# A minibinder on a helix-and-strand surface of an sce7726 family protein

The surface covered by this binder lay where a helical stretch met a set of strands in the target, an sce7726 family protein from Gammaproteobacteria. It offered hydrophobic side chains, polar groups and accessible backbone.

Target sequence: MKMLNDSLIRTEFVRKYIKDQSIVFHELAVKRGIAIADIVTVNSFAHCYEIKSDVDSLARLPTQVNAFSDVFRKVTLITTLKHLTKAQSIIPSWWGLIVARKEKEEVIFNYVRKSKKNPKDTSPDLLKILWNDELKSILSSRNIPFKKGFNRDELVNVIIKNSSAKFINDMFFAKMNERVNQSHHK

Starting binder, 64 residues: SEEEAARELQNSRISAIEHNVREQISSKEAAARIIARMKEMAKQGVPIEDILAVALDENSKELQ

Co-folded model of the target and the binder:
Amino acid sequence: MKMLNDSLIRTEFVRKYIKDQSIVFHELAVKRGIAIADIVTVNSFAHCYEIKSDVDSLARLPTQVNAFSDVFRKVTLITTLKHLTKAQSIIPSWWGLIVARKEKEEVIFNYVRKSKKNPKDTSPDLLKILWNDELKSILSSRNIPFKKGFNRDELVNVIIKNSSAKFINDMFFAKMNERVNQSHHK
Amino acid sequence: SEEEAARELQNSRISAIEHNVREQISSKEAAARIIARMKEMAKQGVPIEDILAVALDENSKELQ
């Protein structure tokens, strides 16, 4: 029986399609850990690629749909023929869909559809990926007042009240780029 | 039965691909060619897995 696991799909997808990306994250926790995104690319926007291989169940997919749809401008499910019909019935129509299949010794990726832009404003939950120090850094660099004791939700709310969606995406990209160039911000 | 379930699964995979071909490919002529090829391959007795592989490849190329 021909089976594709997460490791094989992840390795081959990154090798073939995510070349020279300056910002790629694996296993990115979102929504306070409710869900973990398999692959996130960050450029002018955040794009989540979630993998459901032959060995996975779809049991967590409805929860992941809710979490990832709150956070990312684009989301693409990478799955297999085993899961195609059921997964398509679960994911929103704006999510992209890729079928991974094994042909001889090669993994082939076929787009069923490309992701559309998320219809929801994702700014609040996107900013909540950042640490409190990163959020405070954004506010300080803009001379926006805040209380040092503010929690993440409070810091995010102040940024949203004082910023355009474009600025928020630009700052998110800048902070995530800093993470790639350095260890985790401490 | 297991035979009925397997046939229904394969039919649903065919239908899902046909639906996405119609919805995602802007050229109605290109979409029609892909679907006609699927039907012709089925008529010739080509195994369903091979039909799906060809249809997925053609659909993916049209979306690039």

The binder's first helix ran past target Leu81, Leu84, Thr85 and Gln88, while its third helix covered target Val99, Arg101 and the segment from Asn110 to Lys114. Each variant was made from the parent, the best design at that point, and compared with it. All structures and outcomes were computed, not measured in an assay.

## 1. Ala53Gly/Leu56Val

With Ala53Gly/Leu56Val, the binder was predicted to hold the target far less firmly. In the parent, Leu56 rested on target Val99 and Asn110, and Ala53 grazed target Arg101. The variant could not be placed reliably. Valine's shorter reach, glycine's tendency to loosen helices, or both may have been responsible.

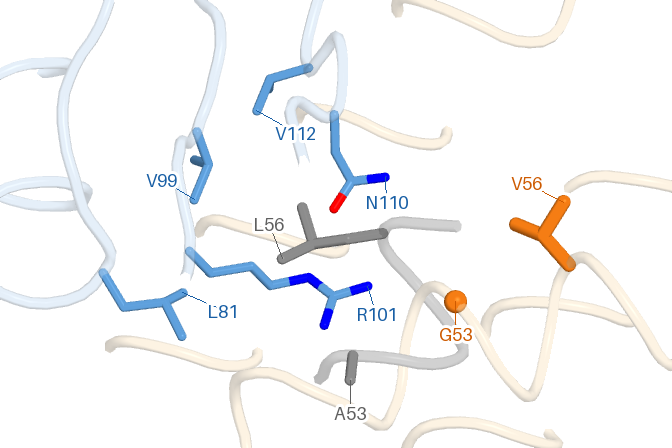
Leu56Val and Ala53Gly, laid onto the parent's pose near target Val99, Arg101 and Asn110, with old side chains gray, new ones orange and target residues blue. These views use one predicted model apiece and draw its polar contacts as dashes; the text follows the consensus of the predictions, so the two can differ.

## 2. Arg13Ile

Arg13Ile left the design a weaker predicted binder. Binder Arg13 had hydrogen-bonded to the backbone of target Leu81. An isoleucine side chain cannot do so, which may explain why no dependable pose emerged.

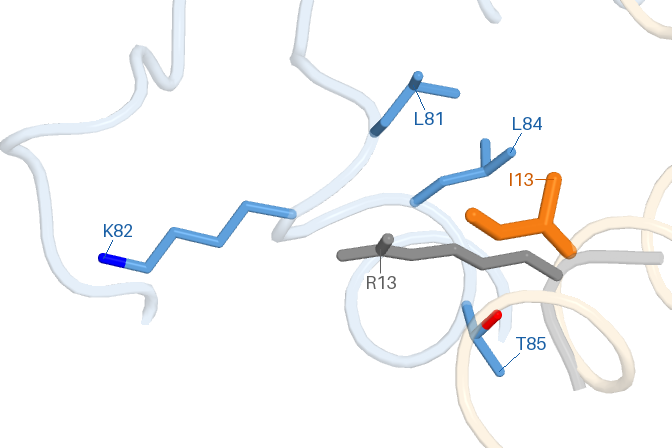
Arg13Ile beside target Leu81, Lys82, Leu84 and Thr85.

## 3. Ala53Gly/Leu63Met

Modelling suggested that Ala53Gly/Leu63Met greatly hindered recognition of the target. The parent's Leu63 lay against target Tyr111 and bonded through its backbone to target Lys114, while Ala53 brushed target Arg101. The variant's placement was uncertain. Both swaps plausibly added flexibility, but neither was tested alone.

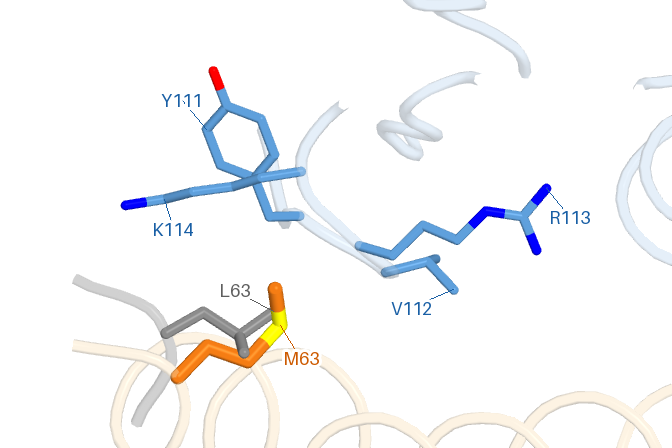
Leu63Met near target Tyr111, Val112, Arg113 and Lys114.

## 4. Arg13Leu/Ala53Leu

In the presence of Arg13Leu/Ala53Leu, computed binding appeared sharply diminished. No convincing complex was found. Leucine at binder position 13 could not supply the hydrogen bond to target Leu81, and at position 53 it may have crowded target Arg101, which alanine had only skimmed.

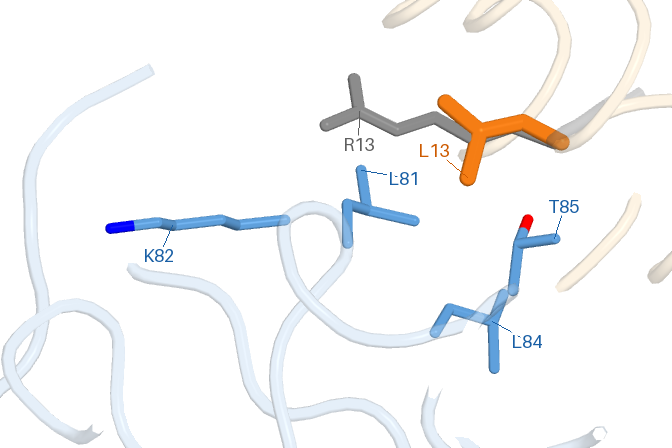
Arg13Leu beside target Leu81, Lys82, Leu84 and Thr85.

## 5. Leu56Ala

Leu56Ala left the binder's predicted hold much looser than the parent's. The swap removed most of the side chain that had covered target Val99 and Asn110, and the pose became uncertain. Made alone, it pointed to Leu56 as a hydrophobic anchor on the strands.

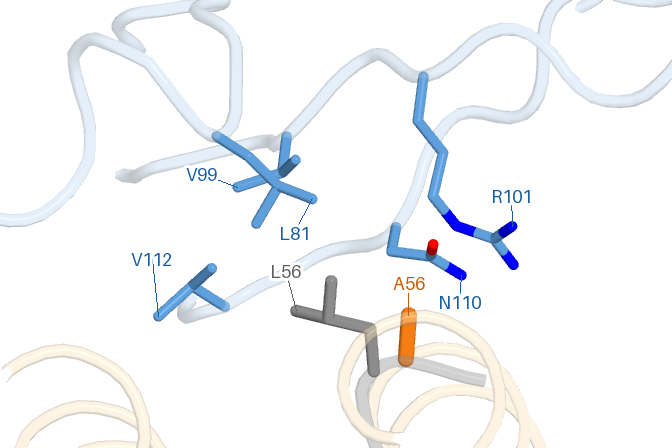
Leu56Ala, laid onto the parent's pose near target Leu81, Val99 and Asn110.

## 6. Ala16Thr

For the Ala16Thr variant, predicted binding improved greatly. Binder Ala16 had scarcely reached target Thr85 and Gln88, whereas threonine settled against target Leu84 and hydrogen-bonded to Thr85. With both a methyl and a hydroxyl group, it apparently suited these adjoining nonpolar and polar residues. This variant became the parent.

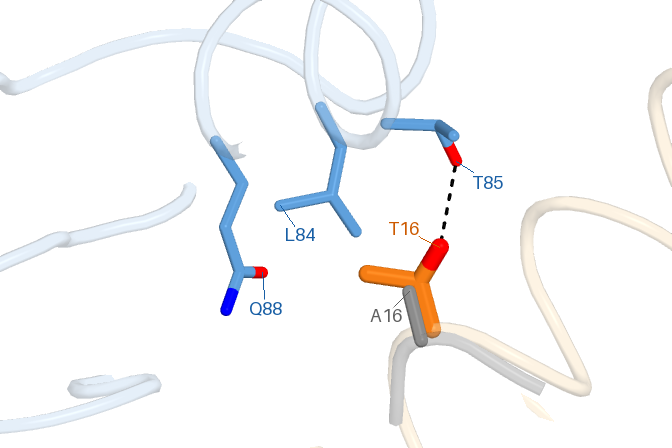
Ala16Thr beside target Leu84, Thr85 and Gln88.

## 7. Arg13Phe/Leu63Ser

With Arg13Phe/Leu63Ser, the modelled binder held the target much less firmly. In the new parent, Arg13 leaned on target Leu81 and bonded to its backbone, while Leu63 still met target Tyr111 and Lys114. The variant had no trustworthy pose, perhaps because phenylalanine lacked a side-chain hydrogen-bond donor, or because serine was too small to cover Tyr111.

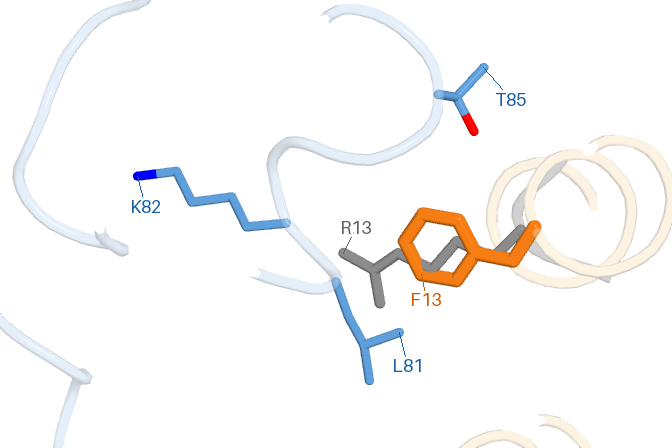
Arg13Phe near target Leu81, Lys82 and Thr85.

## 8. Arg13Leu/Thr16Asn

Arg13Leu/Thr16Asn made the design a far weaker binder in the prediction. Its position on the target was unresolved. Leucine gave up the side-chain bond to target Leu81, and asparagine, though polar enough for target Thr85, lacked a methyl group to offer target Leu84. Either loss could have mattered.

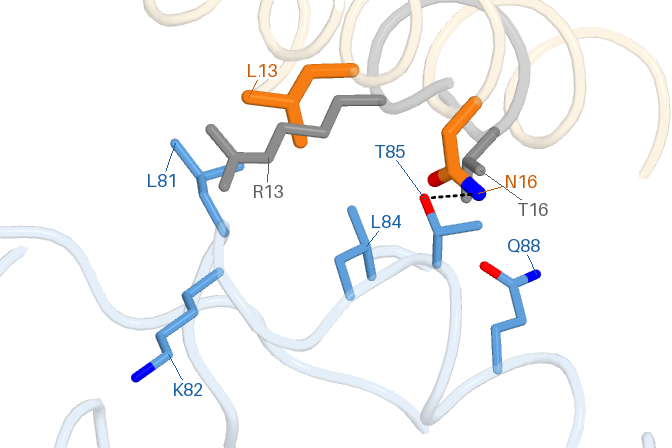
Thr16Asn and Arg13Leu beside target Leu81, Leu84, Thr85 and Gln88.

## 9. Arg13Gln/Asn59Leu

Modelling suggested that Arg13Gln/Asn59Leu enhanced recognition. Binder Gln13 kept the hydrogen bond to the backbone of target Leu81. Binder Asn59 had bonded to the backbone of target Tyr111 and Val112, and leucine instead made nonpolar contact with Val112.

Elsewhere, binder Ser12, Leu56 and Leu63 gained close contact with target Thr85, Leu81 and Val112, respectively. A snugger fit may have outweighed the lost hydrogen bonds, though neither swap could be credited separately. Both were carried forward in the new parent.

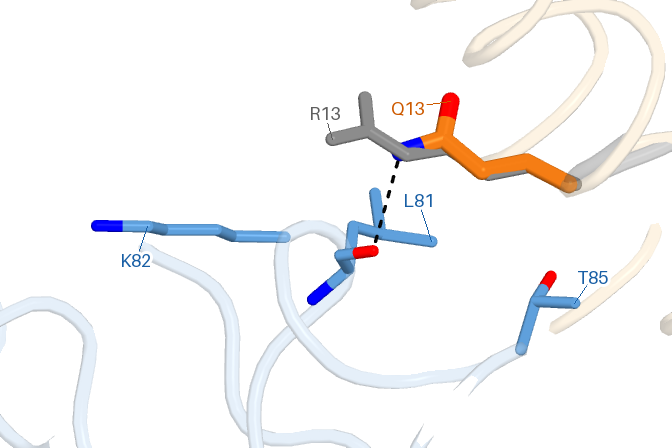
Arg13Gln near target Leu81, Lys82 and Thr85.

## 10. Gln13Leu/Gln24Asp

In the presence of Gln13Leu/Gln24Asp, predicted binding appeared greatly diminished. The parent's Gln13 bonded to the backbone of target Leu81, and its Gln24 lay against target Arg113. Aspartate might have attracted that arginine, yet no reliable pose resulted. Its shorter reach and the missing donor at position 13 were both possible causes.

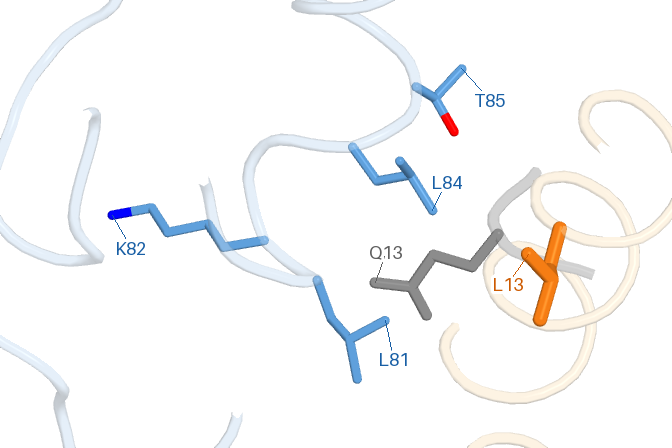
Gln13Leu beside target Leu81, Lys82, Leu84 and Thr85.

## 11. Leu56Phe

Leu56Phe left the computed hold on the target far looser. The parent's Leu56 nestled among target Leu81, Val99 and Asn110, but with phenylalanine the binder found no clear seat. Together with the alanine result, this suggested a space that needed filling but could not accept a rigid ring.

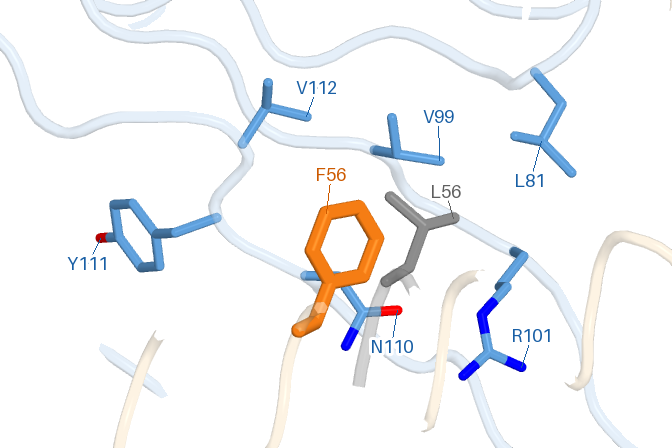
Leu56Phe among target Leu81, Val99, Arg101 and Asn110.

## 12. Leu59Phe

For the Leu59Phe variant, binding was predicted to deteriorate markedly. Phenylalanine touched target Val112 as leucine had, but binder Leu63 lost its contact with target Arg113 and its backbone hydrogen bond to target Lys114. The larger ring may have levered the end of the third helix away.

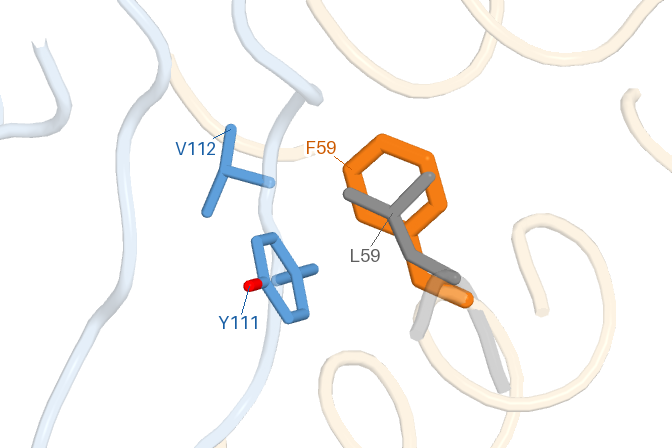
Leu59Phe beside target Tyr111 and Val112.

## 13. Leu59Arg

With Leu59Arg, the binder was expected to hold the target far less firmly. Arginine exchanged leucine's nonpolar contact with target Val112 for hydrogen bonds to the backbone of Tyr111 and Val112, and the pose shifted.

Binder Thr16 and Ile48 now touched target Gln88 and Leu81, respectively, and binder Gln24 left target Arg113 to bond with the Val112 backbone. However, binder Ile17 parted from target Leu84, and binder Leu56 from target Leu81. The new contacts apparently did not repay the lost hydrophobic fit.

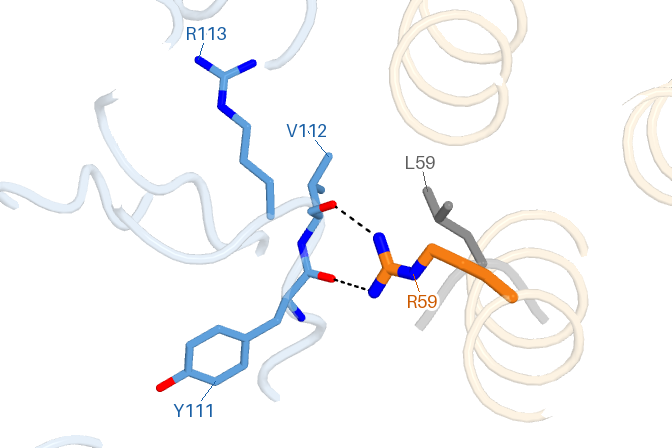
Leu59Arg near target Tyr111, Val112 and Arg113, with the parent laid onto the new pose.

## 14. Gln13Glu/Leu59Phe

Gln13Glu/Leu59Phe left the design a much weaker predicted binder. In a different pose, binder Phe59 lay on target Glu27 instead of Val112. Binder Glu13, lacking glutamine's donor for the backbone of target Leu81, kept no consistent contact. Since Leu59Phe alone had been very costly, glutamate's share remained unclear.

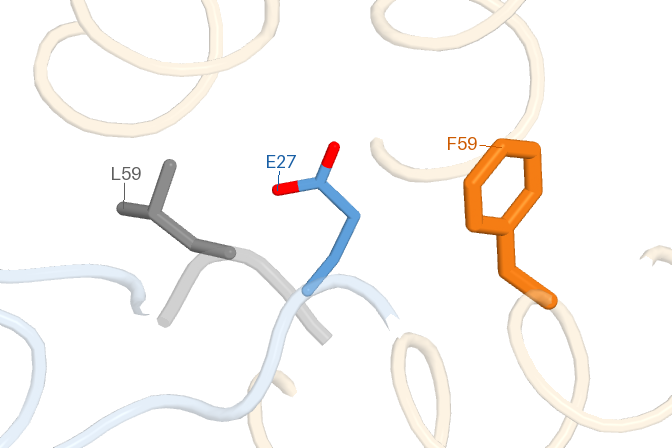
Leu59Phe near target Glu27, with the parent laid onto the new pose.

## 15. Leu59Val

Modelling suggested that Leu59Val strongly hindered recognition. Valine still met target Val112, but binder Leu56 lost touch with target Leu81, and binder Leu63 with Val112. Shorter than leucine, branched near the backbone and less suited to helices, valine may have altered how the third helix sat.

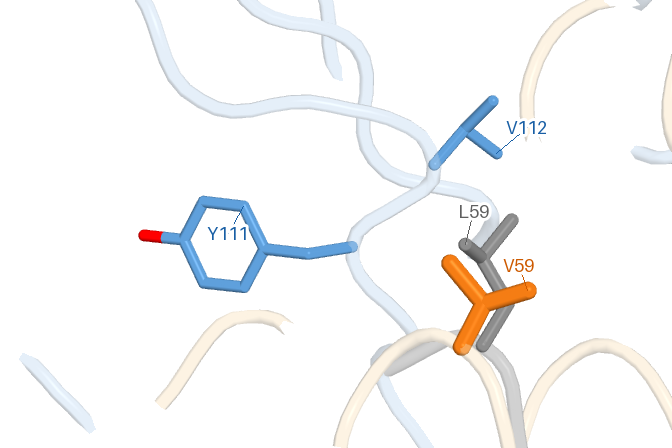
Leu59Val beside target Tyr111 and Val112.

## What this target wanted from a binder

The best design was variant 9, which carried Arg13Gln/Ala16Thr/Asn59Leu. Its interface was modelled with confidence, and its predicted binding was far better than that of the starting design.

Final sequence: SEEEAARELQNSQISTIEHNVREQISSKEAAARIIARMKEMAKQGVPIEDILAVALDELSKELQ

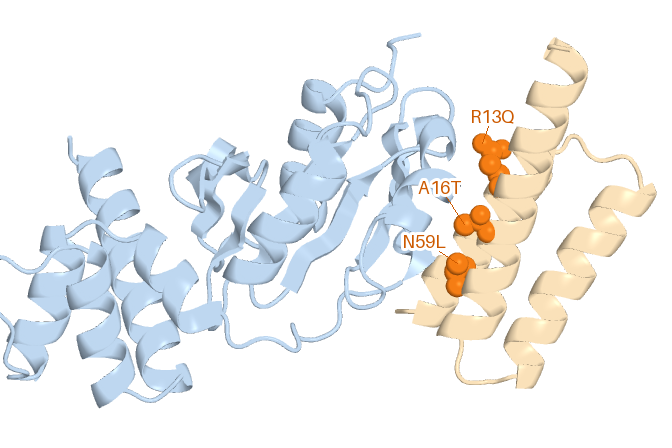
The whole final complex, with the target pale blue, the binder pale orange and the side chains from Arg13Gln/Ala16Thr/Asn59Leu as orange spheres.

On the binder's first helix, the predictions favored threonine at position 16, serving both target Leu84 and Thr85. At position 13 they favored a hydrogen-bond donor, glutamine or arginine, for the backbone of target Leu81. Every variant with a hydrophobic or acidic residue there fared worse, though only isoleucine was tested alone.

On the third helix, they favored leucine at position 56, against target Leu81, Val99 and Asn110, and at 59, against target Val112. Binder Gln24, Ala53 and Leu63 seemed worth keeping, but were changed only in paired swaps. Binder Ser12, Ile17, Asn20, Leu52, Ser60 and Asp57, with its salt bridge to target Arg101, also lined the interface and went untested.

The predictions argued against alanine or phenylalanine at 56, and against valine, phenylalanine or arginine at 59. Hydrophobicity alone seemed insufficient at these positions: the favored side chain also had the length and shape to keep its neighbors seated on the target.